User: The target is a HIRAN domain protein from Streptococcus.

Target sequence: MSIFNFWKPKQKPFECQPKKDDAFDDANLIYKTVTGIVGMKYRKKNARKALNLLELNDGETDDVELMREPTNPHDHLAIKVYLFGIFVGYIPRREMRELRRIIQKENIIIKATAMVGFPIDENEFDFALFIKIYSK

Starting minibinder: NRLVEYAVKKAKYEMEDKIEAKIAELGGSPKLEKMKEGIEDKMQDIGEKYGDNKSELKEKIKEQYKIVDDAVN

Folding the sequences together gives this model.
Amino acid sequence: MSIFNFWKPKQKPFECQPKKDDAFDDANLIYKTVTGIVGMKYRKKNARKALNLLELNDGETDDVELMREPTNPHDHLAIKVYLFGIFVGYIPRREMRELRRIIQKENIIIKATAMVGFPIDENEFDFALFIKIYSK
Amino acid sequence: NRLVEYAVKKAKYEMEDKIEAKIAELGGSPKLEKMKEGIEDKMQDIGEKYGDNKSELKEKIKEQYKIVDDAVN
């Protein structure tokens, strides 16, 4: 190894970065997606509270809860989104059909992260949800 | 960047939905079908070129929304 390719300590030595643990976690991963949240215009106070809390947490949180709403008269696959325990809206119906079916299954583990999204319009609330689903 | 991926994906779907709605209203439109088919590549290019600067990315996404809005209205 030449001197300008200085051995290890700094290059990429240390880690086969995503460790074997990460590889094992990925092996159980059955679904991964990113989505927005719809229906926030019907609970704007809730969305504003959640946005304020999210910004106080550096714009990102794992305090995300997804709950089935099978009693929804318009959509039996509806999934409610709670940020910091606050109901802010729903998983979008159209582009998330596969997610909405997978989350109805048993023996899964859901990991979700929310970030401040990318609002285009001046009055738009926007949250990005990063969702991974694992088999048990 | 995960946020850039999200922003591009969100914009792509919203634009495709607007175009699809207009196509359905018209009972079909070869011109709008071609525009819809091009949105994914356009948004991917915007994300790659401007993703490192949020202001530029937002501006380019807004510009693309305007193009779609003008086409469907």
């Amino acid at each position: 190894m030449s001197i300008f390719n200085f051995w290890k300590p700094k290059q990429k030595p240390f880690e086969c970065q995503p460790k074997k643990d990460d590889a094992f976690d990925d092996a159980n991963l059955i679904y991964k997606t990113v989505t927005g949240i719809v229906g926030m215009k019907y609970r704007k106070k809730n969305a504003r509270k959640a946005l304020n809390l999210l910004e106080l947490n550096d714009g990102e949180t794992d305090d995300v809860e997804l709950m089935r709403e099978p009693t929804n008269p318009h959509d039996h696959l509806a999934i409610k989104v709670y940020l910091f325990g606050i109901f802010v809206g729903y998983i979008p119906r159209r582009e998330m059909r596969e997610l909405r079916r997978i989350i109805q299954k048993e023996n899964i583990i859901i990991k979700a992260t929310a970030m401040v999204g990318f609002p285009i319009d001046e009055n738009e609330f926007d949250f990005a949800l990063f969702i991974k689903i694992y088999s048990k | 960047n995960r946020l850039v991926e999200y922003a591009v994906k969100k914009a792509k779907y919203e634009m495709e939905d607007k175009i699809e709605a207009k196509i359905a209203e018209l009972g079909g439109s070869p011109k709008l079908e071609k525009m819809k088919e091009g949105i994914e590549d356009k948004m991917q290019d915007i994300g790659e070129k401007y993703g490192d600067n949020k202001s530029e990315l937002k501006e380019k996404i807004k510009e693309q929304y305007k193009i779609v809005d003008d086409a469907v209205n």

Model: All structures and changes in binding here are predictions, not measurements.

User: Would you expect binder substitutions Tyr6 to Leu and Lys62 to Ala to destabilise the complex?

Model: Yes, it is likely greatly destabilised, so the starting design remains the baseline. Tyr6 lies against target Val34, Thr35 and Gly36 and hydrogen-bonds to Asp126 and the Phe127 backbone, while Lys62 touches target Ile120. The variant cannot be placed reliably, perhaps because leucine lacks tyrosine's ring and hydroxyl.

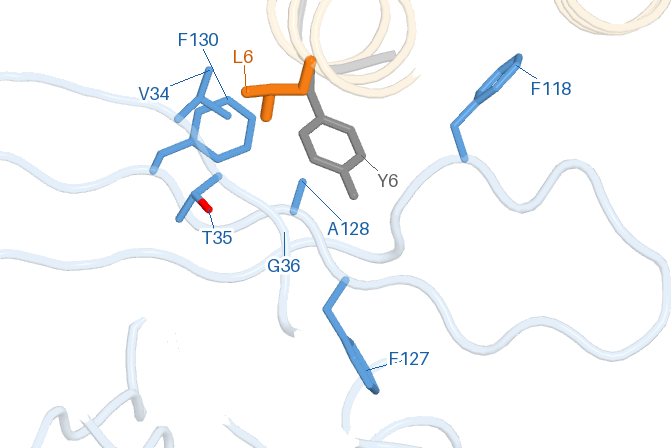
Tyr6 to Leu near target Val34 and Phe127, with old side chains gray, new ones orange and target residues blue. These views use one predicted model apiece and draw its polar contacts as dashes; a bond that most other predictions lack is treated as absent in the text.

User: Explain what Leu3 to Glu with Ala7 to Arg does to binding.

Model: The pair impairs predicted binding. Leu3 rests on target Gly117, whereas glutamate only grazes Met115 and Phe118. Arg7 keeps alanine's contact with target Phe118 and adds Ile120, but charges may suit this nonpolar patch poorly.

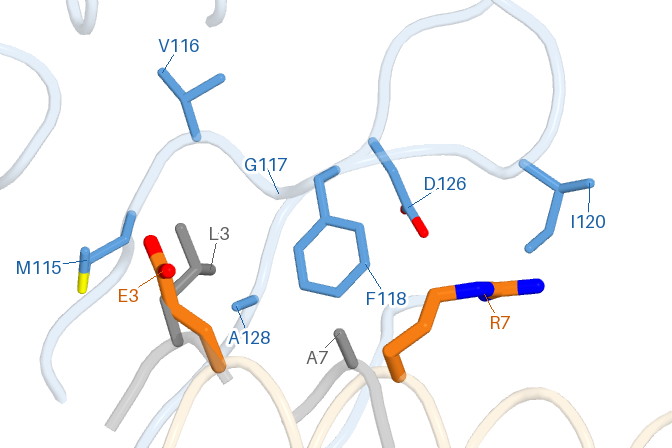
Leu3 to Glu and Ala7 to Arg near target Gly117 and Phe118.

User: Is the variant with Lys9 to Val and Tyr13 to Arg predicted to bind better?

Model: Yes, it is predicted better and becomes the baseline. Val9 still touches target Val34, while Arg13 takes over lysine's hydrogen bonds to target Thr33 and the Val34 backbone. Arginine also keeps tyrosine's contact with target Glu95 and adds Met96. Either substitution could supply the gain.

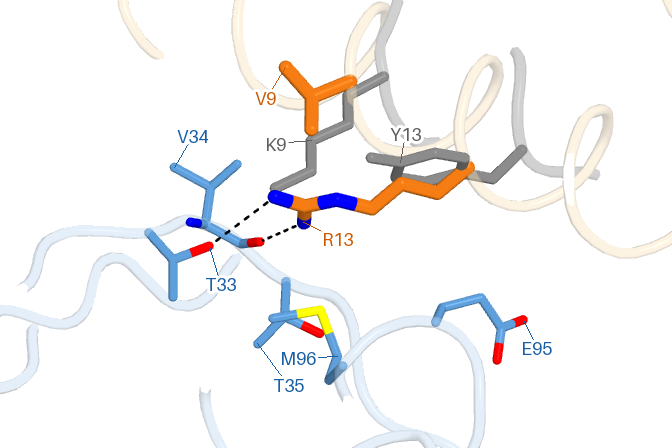
Lys9 to Val and Tyr13 to Arg near target Thr33, Val34 and Glu95.

User: Would you expect Ala7 to Phe and Asp17 to Asn to destabilise the complex?

Model: Yes, it is likely destabilised. Phe7 touches target Gly117 as well as Phe118, and neutral Asn17 loses the salt bridge to target Arg94. The binder shifts, possibly to accommodate the ring, and its Leu57 leaves target Phe118.

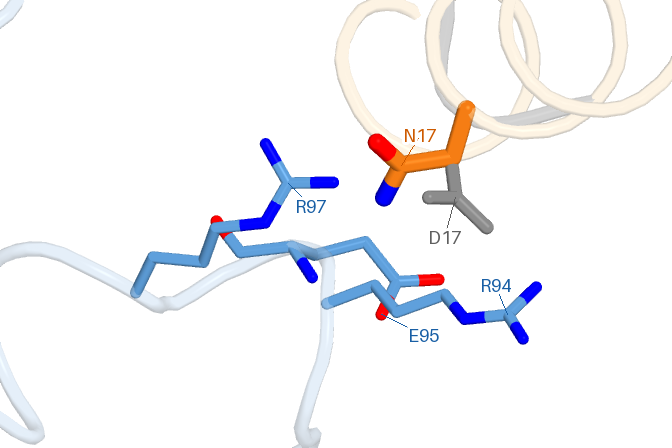
Asp17 to Asn near target Arg94 and Glu95.

User: What do Leu3 to Ala and Lys58 to Glu do to binding?

Model: They severely impair predicted binding. In the baseline, both residues touch target Phe118; the variant has no dependable pose. Shorter side chains may cover that ring less well, and the charge reversal may also matter.

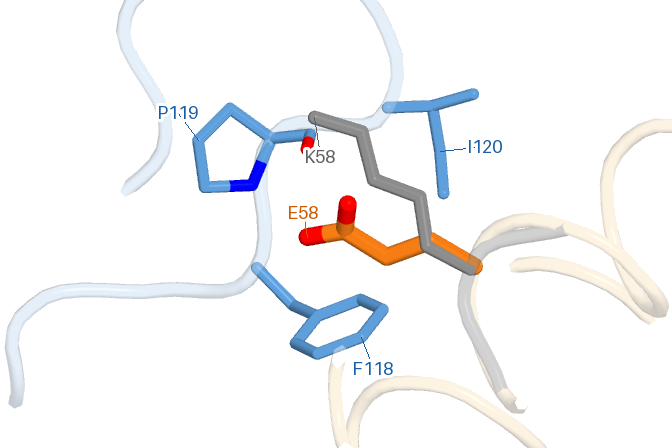
Lys58 to Glu near target Phe118 and Ile120.

User: Are Arg13 to Gln and Ile61 to Ala predicted to make a better binder?

Model: No, it is predicted far worse. Gln13 loses arginine's hydrogen bonds to target Thr33 and Val34, Ala61 scarcely reaches target Ile120, where isoleucine rests, and the binder shifts. Thinning contacts on two helices together may explain the large drop.

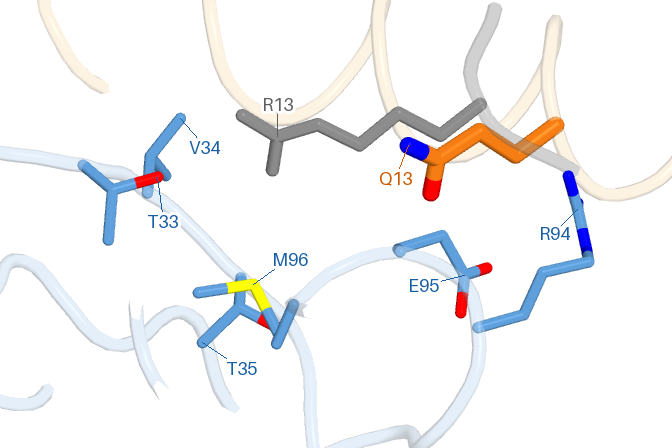
Arg13 to Gln near target Thr33, Val34 and Glu95.

User: Would Arg13 to Trp and Lys54 to His destabilise the complex?

Model: Yes, it is likely destabilised. His54 keeps lysine's contact with target Phe118. Trp13 still meets target Glu95 and Met96 but lacks arginine's hydrogen bonds, a possible cost in this pose.

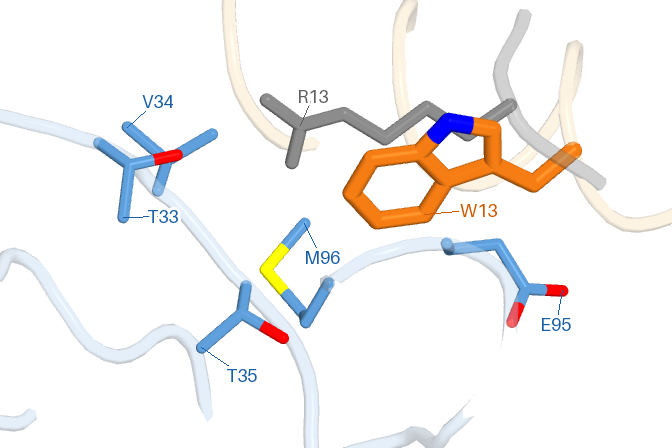
Arg13 to Trp near target Glu95 and Met96.

User: Explain how Val9 to Ile and Glu14 to Leu affect binding.

Model: They weaken predicted binding. Leu14 reaches target Ile120, whereas glutamate only brushes Glu95. However, Ile9 loses valine's contact with target Val34, and binder Arg13 loses its hydrogen bonds, which may outweigh the new packing.

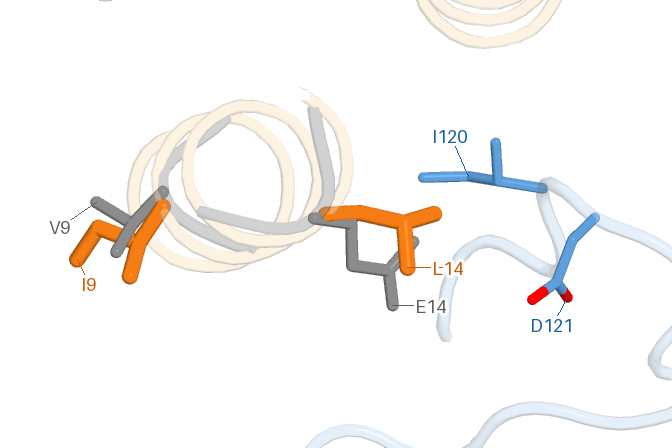
Val9 to Ile and Glu14 to Leu, with target Ile120 and Asp121.

User: Is the variant with Leu57 to Ile and Lys58 to Met predicted to be better?

Model: No, it is predicted much worse. Ile57 retains little of leucine's contact with target Phe118, and Met58 keeps target Phe118 but loses Ile120. Shape seems to matter here beyond hydrophobicity alone.

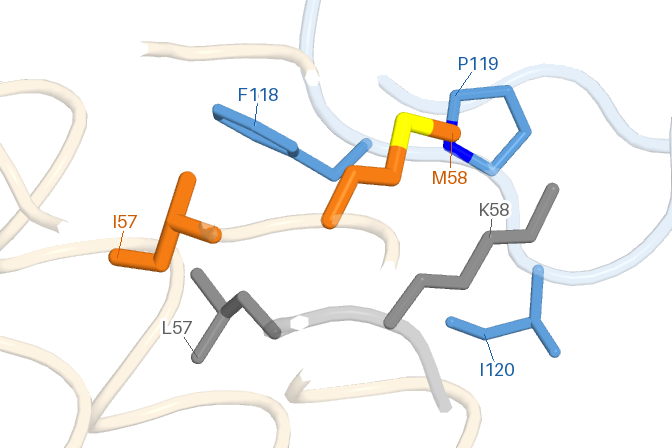
Leu57 to Ile and Lys58 to Met near target Phe118 and Ile120.

User: Would you expect Asp17 to His and Lys62 to Met to destabilise the complex?

Model: No, stability likely stays about the same, and the baseline stands. His17 trades the salt bridge with target Arg94 for a hydrogen bond and removes a negative charge beside Glu95, effects that may cancel. Met62 touches target Ile120 as lysine does.

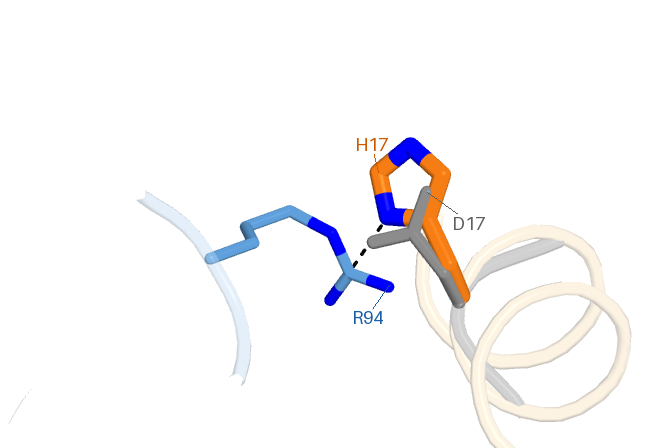
Asp17 to His near target Arg94.

User: What do Glu20 to Arg and Lys58 to Arg do to binding?

Model: They leave predicted binding essentially unchanged, so neither is kept. Arg58 adds a salt bridge to target Glu122 and a hydrogen bond to the Pro119 backbone. Arg20 turns a salt bridge with target Arg97 into a meeting of like charges, plausibly offsetting that gain.

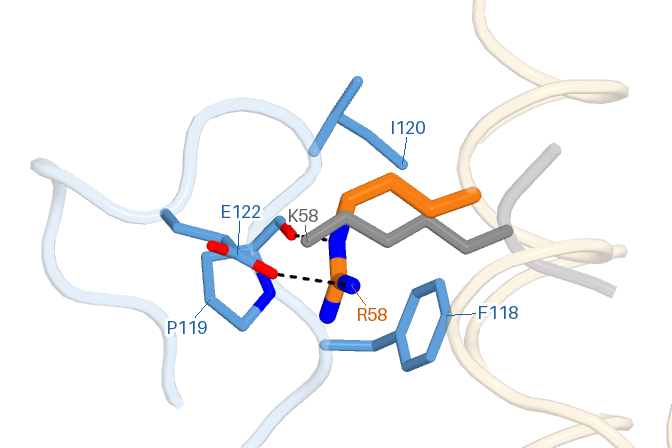
Lys58 to Arg near target Pro119 and Glu122.

User: Are Tyr6 to Asn and Lys10 to Met predicted to improve the binder?

Model: No, it is predicted far worse, with no reliable bound arrangement. Target Asp126 accepts a hydrogen bond from binder Tyr6 and forms a salt bridge with binder Lys10. Asparagine is probably too short to replace the ring, and methionine has no charge.

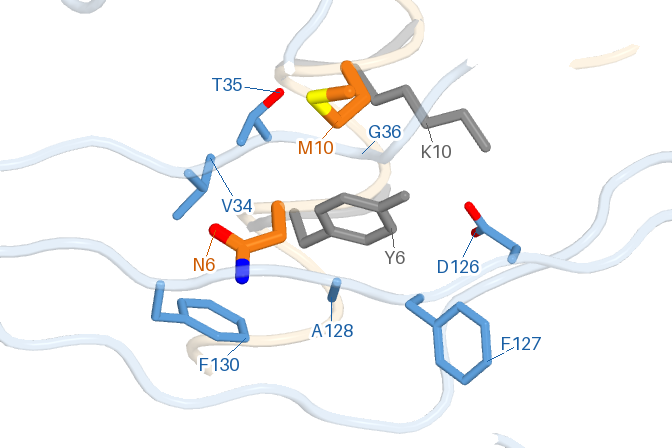
Tyr6 to Asn and Lys10 to Met near target Asp126 and Phe127.

User: Would you expect Arg13 to Tyr and Asp17 to Pro to destabilise the complex?

Model: No, it is likely stabilised, and this round sets a new baseline. Tyr13 keeps contact with target Glu95 without arginine's hydrogen bonds. Pro17 gives up both the salt bridge to target Arg94 and the like charge beside Glu95. The binder shifts, bringing its Glu5 and Tyr6 against target Val34. Proline can bend a helix, which might favor this fit, but the contacts do not establish the cause.

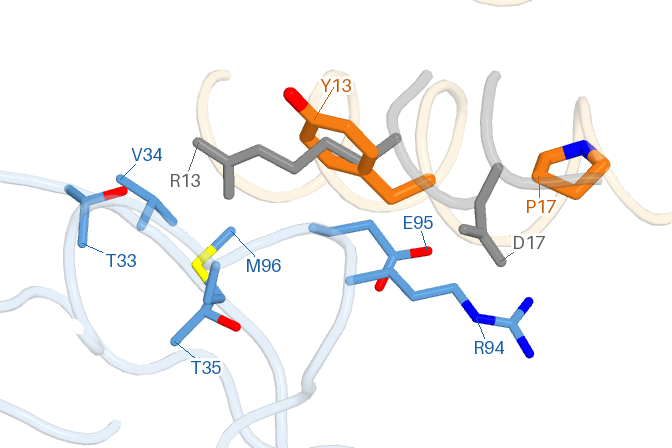
Arg13 to Tyr and Asp17 to Pro near target Arg94 and Glu95.

User: Explain what Arg2 to Ile with Tyr13 to His does to binding.

Model: The pair sharply impairs predicted binding, leaving no trustworthy pose. Arg2 pairs with target Glu60 and lies on Phe130, while Tyr13 touches target Glu95. Isoleucine cannot form that salt bridge, though histidine may share the blame.

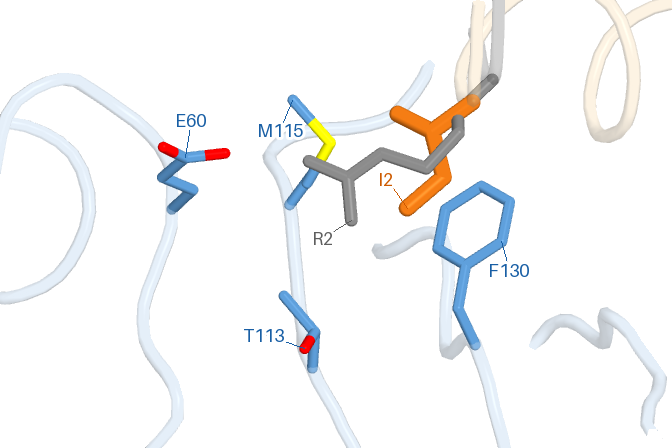
Arg2 to Ile near target Glu60 and Phe130.

User: Is the variant with Arg2 to Lys and Tyr65 to Lys predicted to bind better?

Model: No, it is predicted much worse. Lys2 preserves the contacts with target Glu60 and Phe130. Lys65 exchanges tyrosine's packing against target Phe118 and Ile120 for a salt bridge to Asp121, and the binder moves. Losing that aromatic cover is a plausible cause.

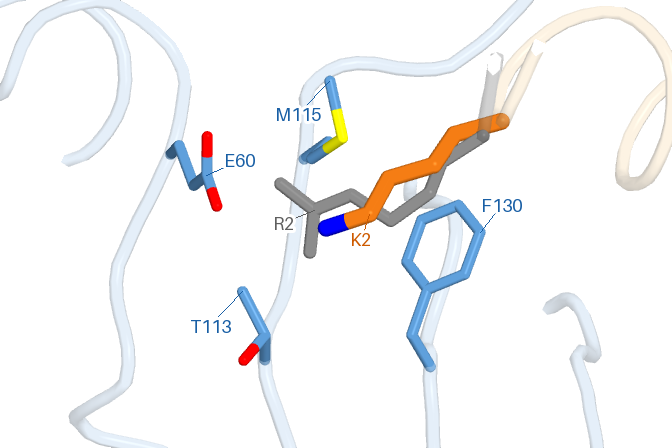
Arg2 to Lys near target Glu60, Met115 and Phe130.

User: Would Arg2 to Gln and Glu14 to Asp destabilise the complex?

Model: Yes, it is likely strongly destabilised. Gln2 keeps target Phe130 but loses Glu60, Asp14 no longer sits near the like-charged target Glu124, and the pose changes. The missing salt bridge seems the likelier cost.

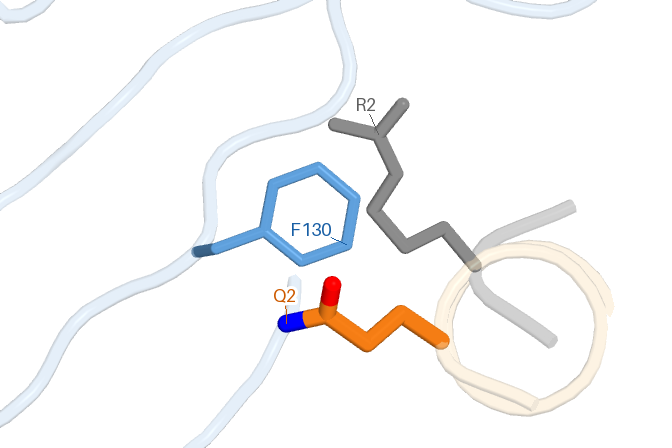
Arg2 to Gln near target Phe130.

User: How do Tyr6 to Arg and Tyr13 to Phe affect binding?

Model: They greatly weaken predicted binding, and the binder's placement becomes uncertain. Flexible arginine probably cannot reproduce the fit of Tyr6 among target Val34, Phe118 and Ala128. Removing the hydroxyl from Tyr13, which touches target Glu95, may contribute too.

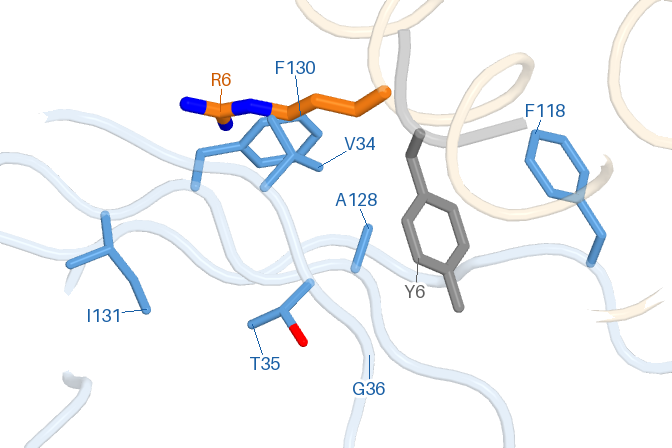
Tyr6 to Arg near target Val34, Phe118 and Ala128.

User: Are Arg2 to Phe and Tyr13 to Arg predicted to make a better binder?

Model: No, it is predicted far worse. Phe2 spreads over target Val34, Met115 and Phe130 but loses the Glu60 salt bridge. Arg13 touches target Glu95, as tyrosine does, without regaining its earlier hydrogen bonds. The extra packing apparently cannot compensate.

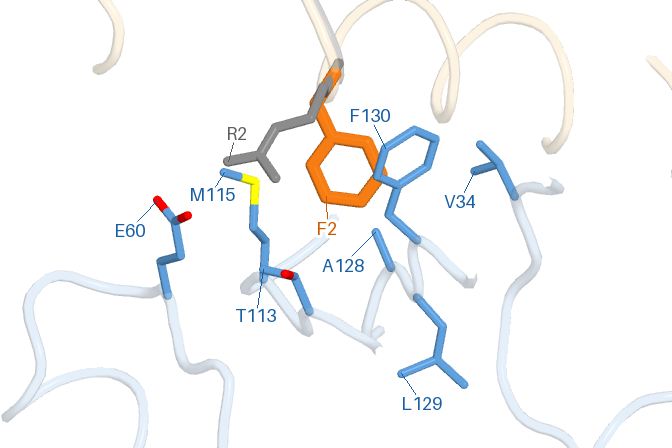
Arg2 to Phe near target Glu60, Met115 and Phe130.

User: Which design is best overall?

Model: The baseline from round thirteen is predicted to bind far better than the start. It carries Lys9 to Val and Asp17 to Pro, with position 13 back to tyrosine.

Final sequence: NRLVEYAVVKAKYEMEPKIEAKIAELGGSPKLEKMKEGIEDKMQDIGEKYGDNKSELKEKIKEQYKIVDDAVN

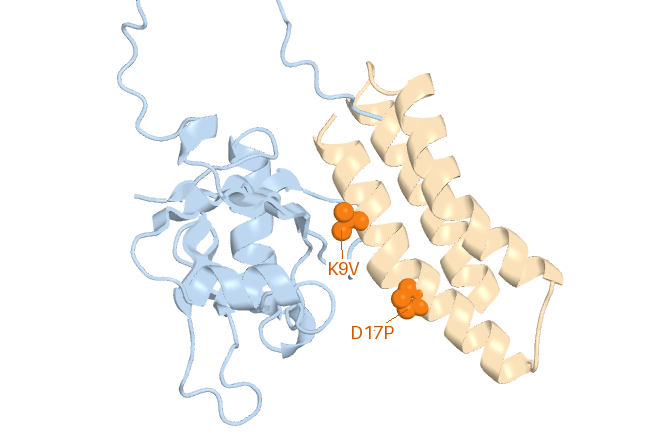
The final complex, with the target pale blue, the binder pale orange, and Lys9 to Val and Asp17 to Pro as orange spheres.

User: What does this target want from a binder?

Model: Substitutions come in pairs, so each position's role is an inference. On the binder's first helix, the predictions favor Tyr6, with its ring between target Val34 and Ala128 and a hydrogen bond to Asp126. They also favor positive partners for the target's acids, Arg2 for target Glu60 and Lys10 for target Asp126. Compact Val9 suits target Val34, and Tyr13 with Pro17 is favored despite the polar contacts given up.

Around target Phe118 and Ile120, the predictions favor fitted nonpolar cover from binder Leu3, small Ala7, Ile61, aromatic Tyr65 and the long chain of Lys58. They disfavor replacing Tyr6, removing the charge at position 2, and shrinking or crowding that cover. An added salt bridge or hydrophobic contact is no assurance of better predicted binding when existing contacts are lost with it.